# Shaping a minibinder for a nuclear transport factor 2 family protein

The target is a nuclear transport factor 2 family protein from Actinomycetes, possibly a single domain of it. The site is built largely from strands, bordered by loops and helices.

Target sequence: MADNMHHDKTAGDDRKEFQALLDDWAAAIVANDADRIASFAEPDWELVTPESGPVPLDRFLDAVRSGNLTHSDMTFDVLSVRRHGALTSVVAHGTNHGQWNGAPFRADEWVTEIFVRRDGRWSCALSALTPNTAGRAADV

Starting binder, 81 residues: MSESESVKEFVLKIYREVFREMEEEGVDPFDDEKMFRKVLRKILKAHGLDPEDAEEIERAVLELLEMAESGAVLYMLLFES

Modelled complex:
Amino acid sequence: MADNMHHDKTAGDDRKEFQALLDDWAAAIVANDADRIASFAEPDWELVTPESGPVPLDRFLDAVRSGNLTHSDMTFDVLSVRRHGALTSVVAHGTNHGQWNGAPFRADEWVTEIFVRRDGRWSCALSALTPNTAGRAADV
Amino acid sequence: MSESESVKEFVLKIYREVFREMEEEGVDPFDDEKMFRKVLRKILKAHGLDPEDAEEIERAVLELLEMAESGAVLYMLLFES
């Protein structure tokens, strides 16, 4: 029965949907569960980093599986969701703490995600990170 | 043992020690660079390095702290093997 599909899928409904999606992905990352992390992404997903450029999914997952990369907290605040046919772009403010080979790091960044519709789900094809320098200005 | 690999491992070891000590005191090292520098100097003094080596290691550790706020991928590139 699909007679309630007349409900307006507004920007607010999309924002809540992608907020929940990113919260779930963050939970998988904080669990350091490589298979669960992978379930949110296309096989050819890349993470575009400000210092290293694109990091492919397999390389990211290898770091998680080896225990070399861990995250201890991660928070997203979805700022915008824009649908473009079968693609959806999401911009969020992201913060996290983690470790690389036991060396702690922290990130505070603008996150851009490109999602594609895949088998009735949103699957991430590309993530890009932009360092957040606005915090320095907020100190005034 | 190669000097460059030994130095990188030592820098990482010291970095971890400072984080461990500050976190045991309930302080996020990313929020208090002045305390980070103080604890770092204390830890380096305990390792008995001559002054020039201690200064070089201190500089490298502080550079890591600055870079570590760029995220996990930066660390993978600096210390990948």

All structures and outcomes here are computed predictions, with nothing measured at the bench.

## 1. p.Arg16His, p.Phe30Arg, p.Glu80Arg

Binder Arg16, in helix 1, hydrogen-bonds to the backbone of target Asn101 and touches Gly102. The binder's loop residue Phe30 lies along target Pro104, Phe105 and Arg106, while Glu80 in helix 4 has no steady partner.

Incorporating these edits is predicted to reduce affinity sharply. The variant cannot be placed confidently, perhaps because an aromatic ring gives way to a positive charge beside target Arg106.

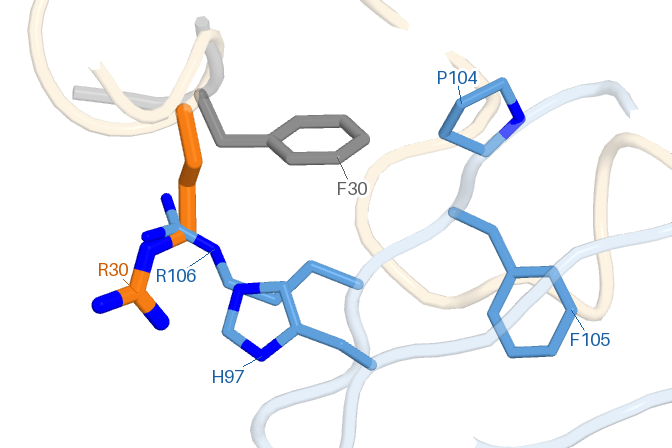
The p.Phe30Arg edit, laid onto the earlier pose, with the old side chain gray, the new one orange, and target His97, Pro104, Phe105 and Arg106 blue. These views use one predicted model apiece and draw its polar contacts as dashes; the text follows the consensus of the predictions, so the two can differ.

## 2. p.Tyr15Leu, p.Ala68Pro, p.Leu74Ala

Binder Tyr15, in helix 1, covers target Ala103 and Pro104, hydrogen-bonding to the latter's backbone. Ala68 in binder helix 3 touches target Phe105 and pairs backbones with Arg106. Leu74 in binder helix 4 grazes target Ser52.

The predicted affinity falls far below that of the starting design, and no reliable pose emerges. Proline lacks an amide hydrogen and could disrupt the backbone pairing, though losing the tyrosine may matter too.

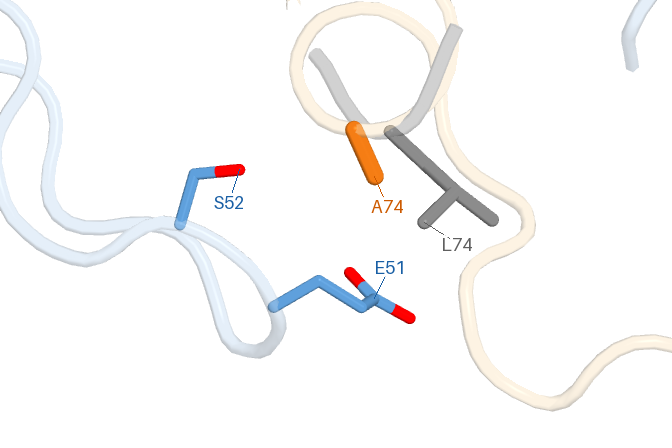
The p.Leu74Ala edit with target Glu51 and Ser52.

## 3. p.Tyr15Leu, p.Val73Ile, p.Phe79Met

Binder Tyr15 again gives up the ring that meets target Pro104. In binder helix 4, Val73 and Phe79 have no steady contacts.

Set against the start, modelled affinity comes out behind. The pose is uncertain, but I suspect the tyrosine edit, the only one that removes an established contact.

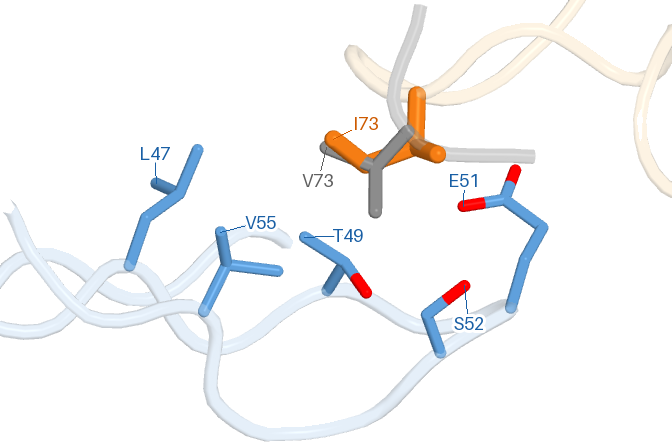
The p.Val73Ile edit with target Leu47, Thr49 and Val55.

## 4. p.Phe19Ile, p.Met76Ile

Phe19 in binder helix 1 rests on target Pro104, and Met76 in binder helix 4 on target Trp100.

Incorporating both isoleucines is expected to reduce affinity. No dependable pose results; the shorter, branched side chains may fail to reach those rings.

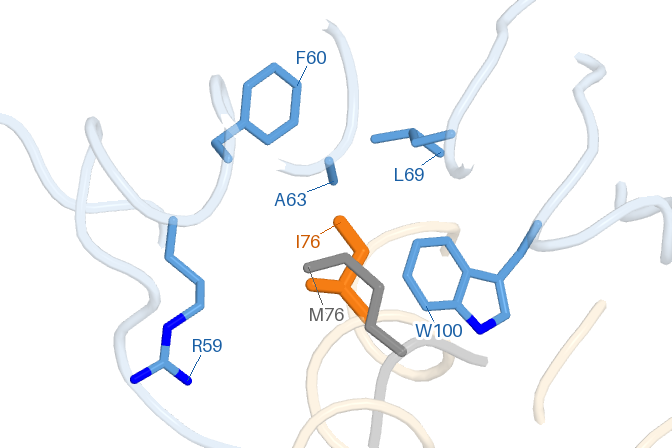
The p.Met76Ile edit with target Phe60, Leu69 and Trp100.

## 5. p.Phe30Asp, p.Glu69Leu, p.Met76Lys

Binder Phe30 lies against target Arg106, which also forms a salt bridge with Glu69 in binder helix 3. Binder Met76 meets target Trp100.

The computed affinity trails the start by a wide margin. With no trustworthy pose, I can only infer that charges are poor substitutes for the two hydrophobic side chains.

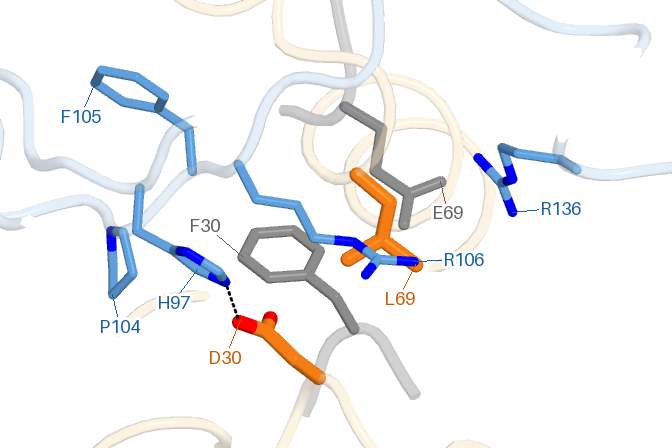
The p.Phe30Asp and p.Glu69Leu edits with target Phe105, Arg106 and Arg136.

## 6. p.Tyr15Phe, p.Phe30His, p.Gly71Glu

Binder Tyr15 and Phe30 share target Pro104, while Gly71, in a binder loop, makes no lasting contact.

Predicted affinity comes out far behind the start, and the placement is unresolved. Keeping rings is apparently insufficient here: the lost hydroxyl, the more polar histidine or a less flexible loop could each contribute.

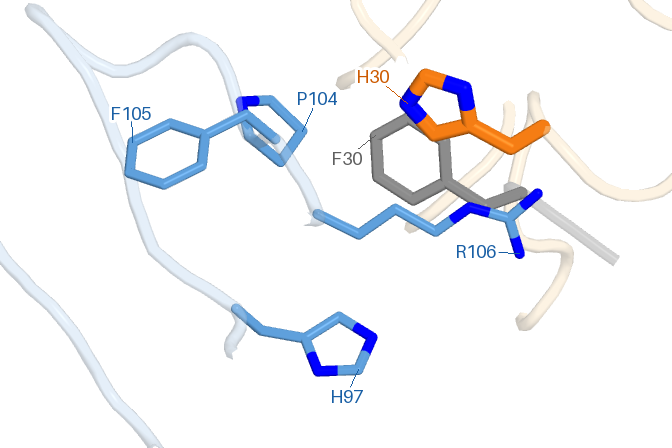
The p.Phe30His edit with target Pro104, Phe105 and Arg106.

## 7. p.Leu12Phe, p.Tyr15Asn, p.Arg16Gly

All three positions are in binder helix 1. Leu12 touches target Ala103, and the other two span target Asn101 to Pro104.

Incorporating these edits is predicted to reduce affinity. The pose shifts, binder Phe12 and Gly16 lack steady contacts, and Asn15 only brushes target Pro104. Losing this helix's packing and both hydrogen bonds probably explains the decline.

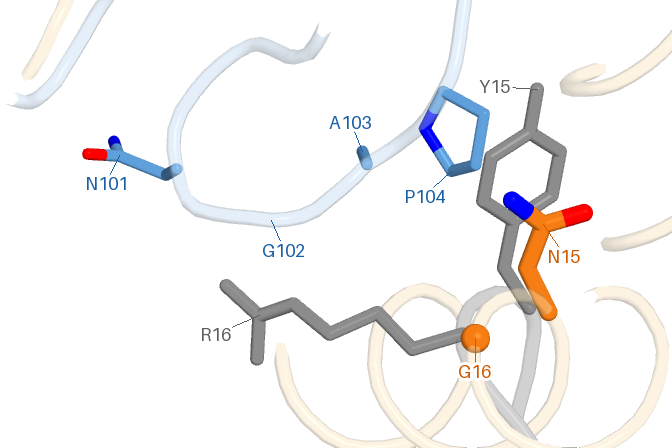
The p.Tyr15Asn and p.Arg16Gly edits with target Asn101 to Pro104.

## 8. p.Glu69Ser, p.Val73Ile

Binder Glu69 pairs with target Arg106, whereas binder Val73 has no regular partner.

The predicted affinity exceeds that of the start, so both edits carry forward. Binder Ser69 just grazes target Arg106 and Arg136, and binder Ile73 makes no steady contact. The contacts do not explain this gain.

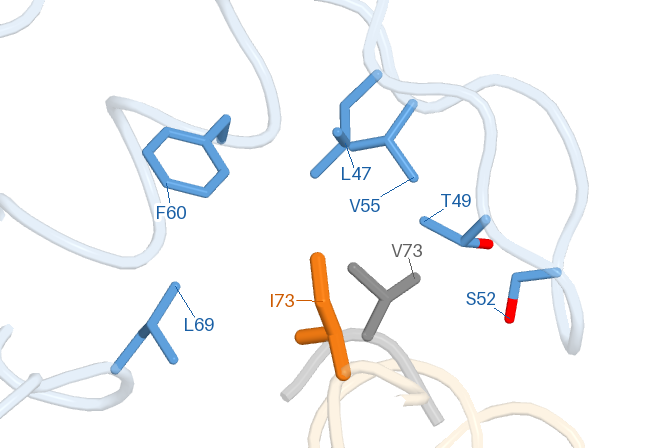
The p.Val73Ile edit with target Leu47, Val55 and Phe60.

## 9. p.Glu66Arg, p.Ala72Glu, p.Leu74Phe

Glu66 in binder helix 3 has no steady partner. The binder's loop residue Ala72 sits against target Glu51, and binder Leu74 now skims target Trp100.

Set against the best design so far, modelled affinity comes out behind. In a shifted pose, binder Phe74 reaches target Leu47, Thr49, Phe60 and Leu69, but binder Glu72 presses against target Glu51. Repulsion between the acids may outweigh the added packing.

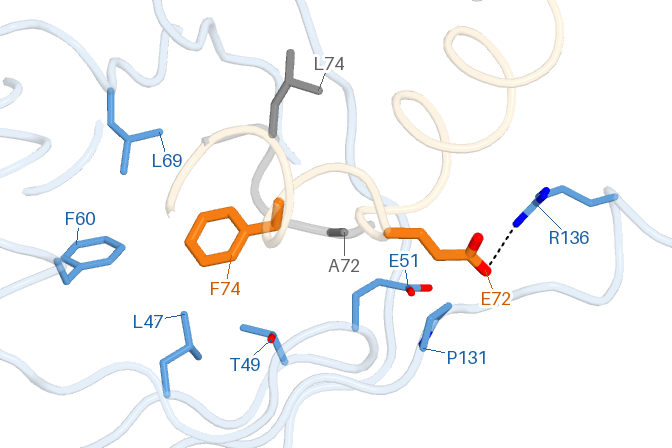
The p.Leu74Phe and p.Ala72Glu edits with target Leu47, Glu51 and Phe60.

## 10. p.Ala68Met, p.Leu74Phe, p.Leu77Ile

Binder Ala68 contacts target Phe105 and Arg106. In binder helix 4, Leu77 has no steady contact and Leu74 hardly reaches target Trp100.

Incorporating these edits is predicted to boost affinity, and all three are kept. The pose shifts. Binder Met68 retains the backbone pairing and spreads across target Ala103 to Phe105. Binder Phe74 settles on target Leu47, Thr49, Val55 and Leu129. Binder Ile77 meets target Arg59, Ala63 and Trp100, its backbone hydrogen-bonding to that arginine.

Elsewhere, binder Asp28 gains a salt bridge to target Arg106 and binder Tyr75 a backbone hydrogen bond to target Ser52, while binder Arg16 loses its hydrogen bond. Broader hydrophobic packing plausibly drives the gain, though no single edit can claim it.

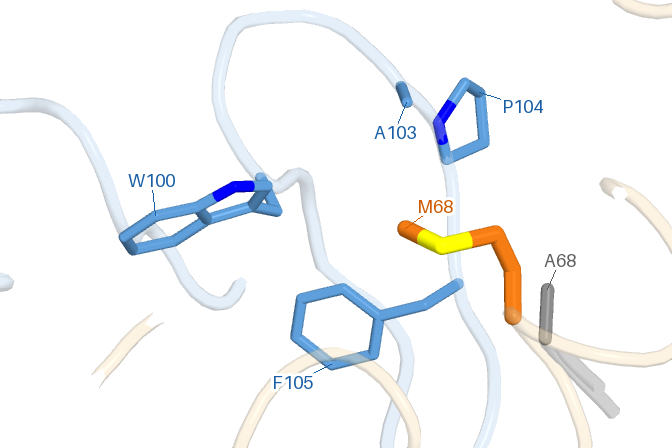
The p.Ala68Met edit with target Trp100, Ala103, Pro104 and Phe105.

## 11. p.Leu12Ile, p.Tyr15Phe, p.Ser70His

Binder Leu12 and Tyr15 both touch target Ala103, and the tyrosine hydrogen-bonds to target Pro104. Ser70 in binder helix 3 brushes target Glu51.

The computed affinity falls far short of the best design so far. Binder Phe15 keeps only its packing against target Pro104, while binder Ile12 and His70 make glancing contacts. The missing hydrogen bond and looser packing are likely costs.

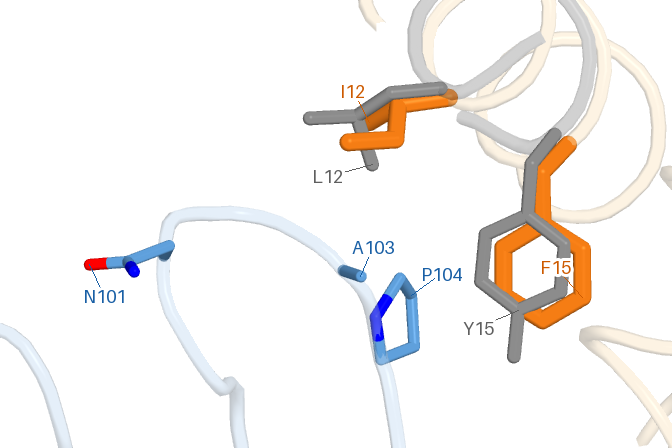
The p.Tyr15Phe and p.Leu12Ile edits with target Asn101, Ala103 and Pro104.

## 12. p.Leu12Ile, p.Arg16Asp

Binder Leu12 and Arg16 rest on target Ala103 and Gly102, respectively.

Against the best design so far, predicted affinity comes out far behind. Binder Ile12 loses steady contact, and Asp16 only skims target Gly102 to Pro104. A short carboxylate probably cannot replace the packing of arginine's long stem.

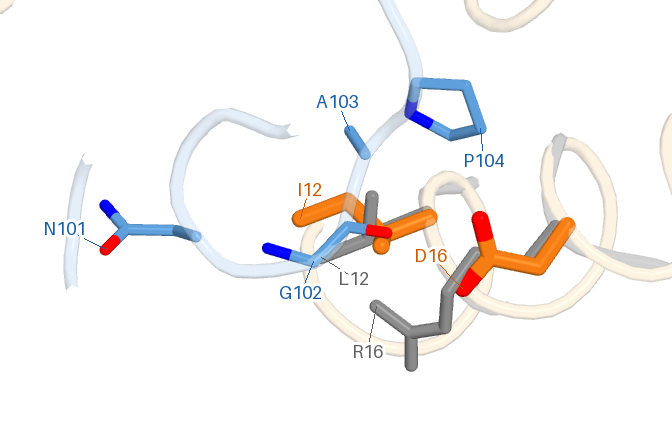
The p.Arg16Asp and p.Leu12Ile edits with target Asn101 to Pro104.

## 13. p.Tyr15Asp, p.Phe19Ile, p.Phe30Tyr

These three binder aromatics all converge on target Pro104.

Incorporating the edits is expected to reduce affinity greatly. No convincing pose remains. Removing two rings likely dismantles the cluster around the proline, and the tyrosine at binder position 30 cannot be judged separately.

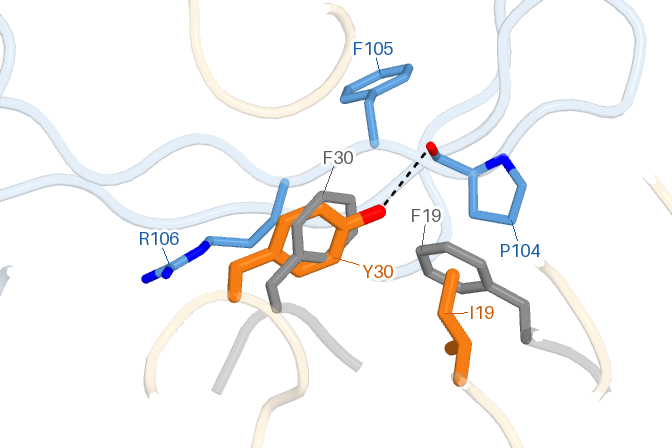
The p.Phe30Tyr and p.Phe19Ile edits with target Pro104, Phe105 and Arg106.

## 14. p.Leu12Arg, p.Arg16Ile, p.Ser70Arg

Binder Leu12 and Arg16 lie on target Ala103 and Gly102, while binder Ser70 scarcely reaches target Glu51.

The predicted affinity far exceeds that of the best design so far, and all three edits carry forward. Binder Arg12 hydrogen-bonds to the backbone of target Asn101, binder Ile16 covers target Gly102 and Ala103, and binder Arg70 forms a salt bridge with target Glu51. Binder Gly71 also pairs backbones with target Arg106, although binder Asp28 loses its bonds to target His97 and Arg106. The gain may reflect several good matches together: a donor for exposed backbone, a nonpolar group for small residues and a base for an acid.

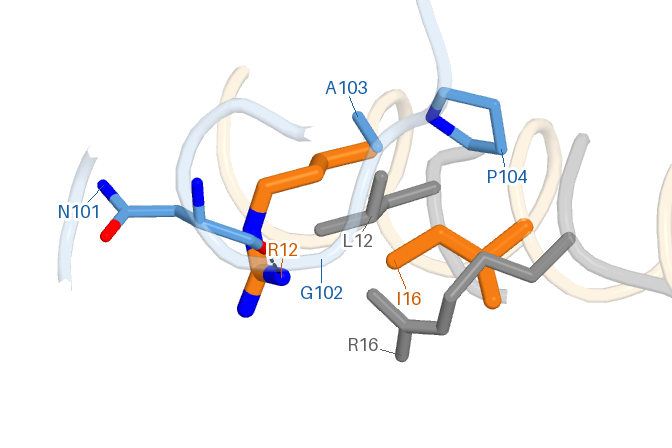
The p.Arg16Ile and p.Leu12Arg edits with target Asn101 to Pro104.

## 15. p.Ser69Val, p.Gly71Thr

Binder Ser69 grazes target Arg106 and Arg136, and binder Gly71 pairs backbones with the former.

Modelled affinity comes out far behind the best design so far. Binder Val69 makes only light contacts, while Thr71 meets target Pro50 and Leu129 but loses the backbone bond. That pairing may need glycine's small size or flexibility.

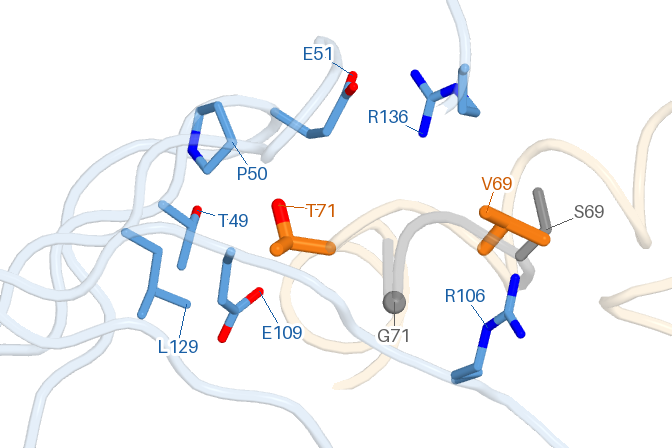
The p.Gly71Thr and p.Ser69Val edits with target Pro50, Arg106, Leu129 and Arg136.

## 16. p.Glu9Asp, p.Tyr75Thr, p.Met76Leu

Glu9 in binder helix 1 has no steady partner. In binder helix 4, Tyr75 bonds through its backbone to target Ser52, and Met76 touches target Trp100.

Incorporating these edits is predicted to leave affinity about the same, and they are not kept. Binder Asp9 remains unengaged, Thr75 adds a hydrogen bond to target Ser52, and binder Leu76 still meets the tryptophan. The essential contacts seem to survive.

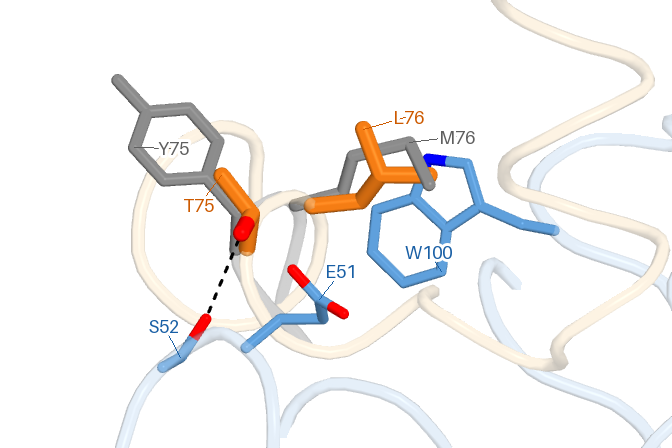
The p.Tyr75Thr and p.Met76Leu edits with target Glu51, Ser52 and Trp100.

## What this target wants

The best design overall is variant 14, with a confidently modelled interface and predicted affinity far above the start. It combines the edits of variants 8, 10 and 14.

Final binder: MSESESVKEFVRKIYIEVFREMEEEGVDPFDDEKMFRKVLRKILKAHGLDPEDAEEIERAVLELLEMMSRGAIFYMILFES

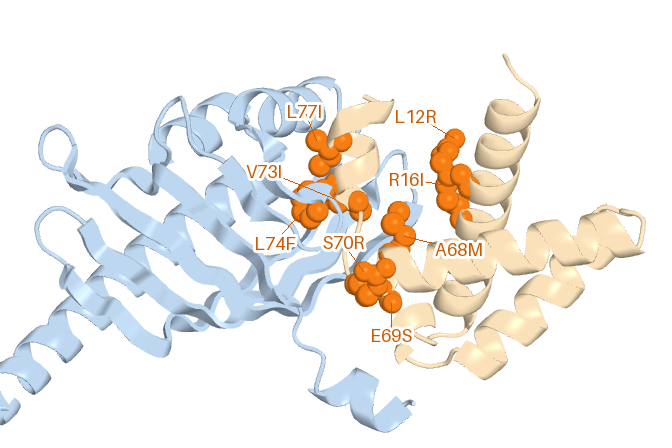
The final complex, with the target pale blue, the binder pale orange and side chains that differ from the start as orange spheres.

The predictions favor binder Tyr15, Phe19 and Phe30 as an aromatic cluster around target Pro104, with the tyrosine hydroxyl intact. Nearby, they favor a long hydrogen-bond donor at binder position 12 together with a nonpolar side chain at 16. Target Arg106 is held by backbone bonds from binder Phe30, Met68 and Gly71 and a salt bridge from binder Asp31. Hydrophobic side chains at binder positions 68, 73, 74 and 76 to 78 extend the interface over target Phe105, Trp100, Leu47 and Val55, and a positive charge at binder position 70 complements target Glu51.

Because edits came in groups, the cautions are inferences. The predictions argue against stripping the aromatic cluster, charging binder positions 30 or 76, placing an acid beside target Glu51, or disturbing the backbone pairing with proline at binder position 68 or a larger residue at 71.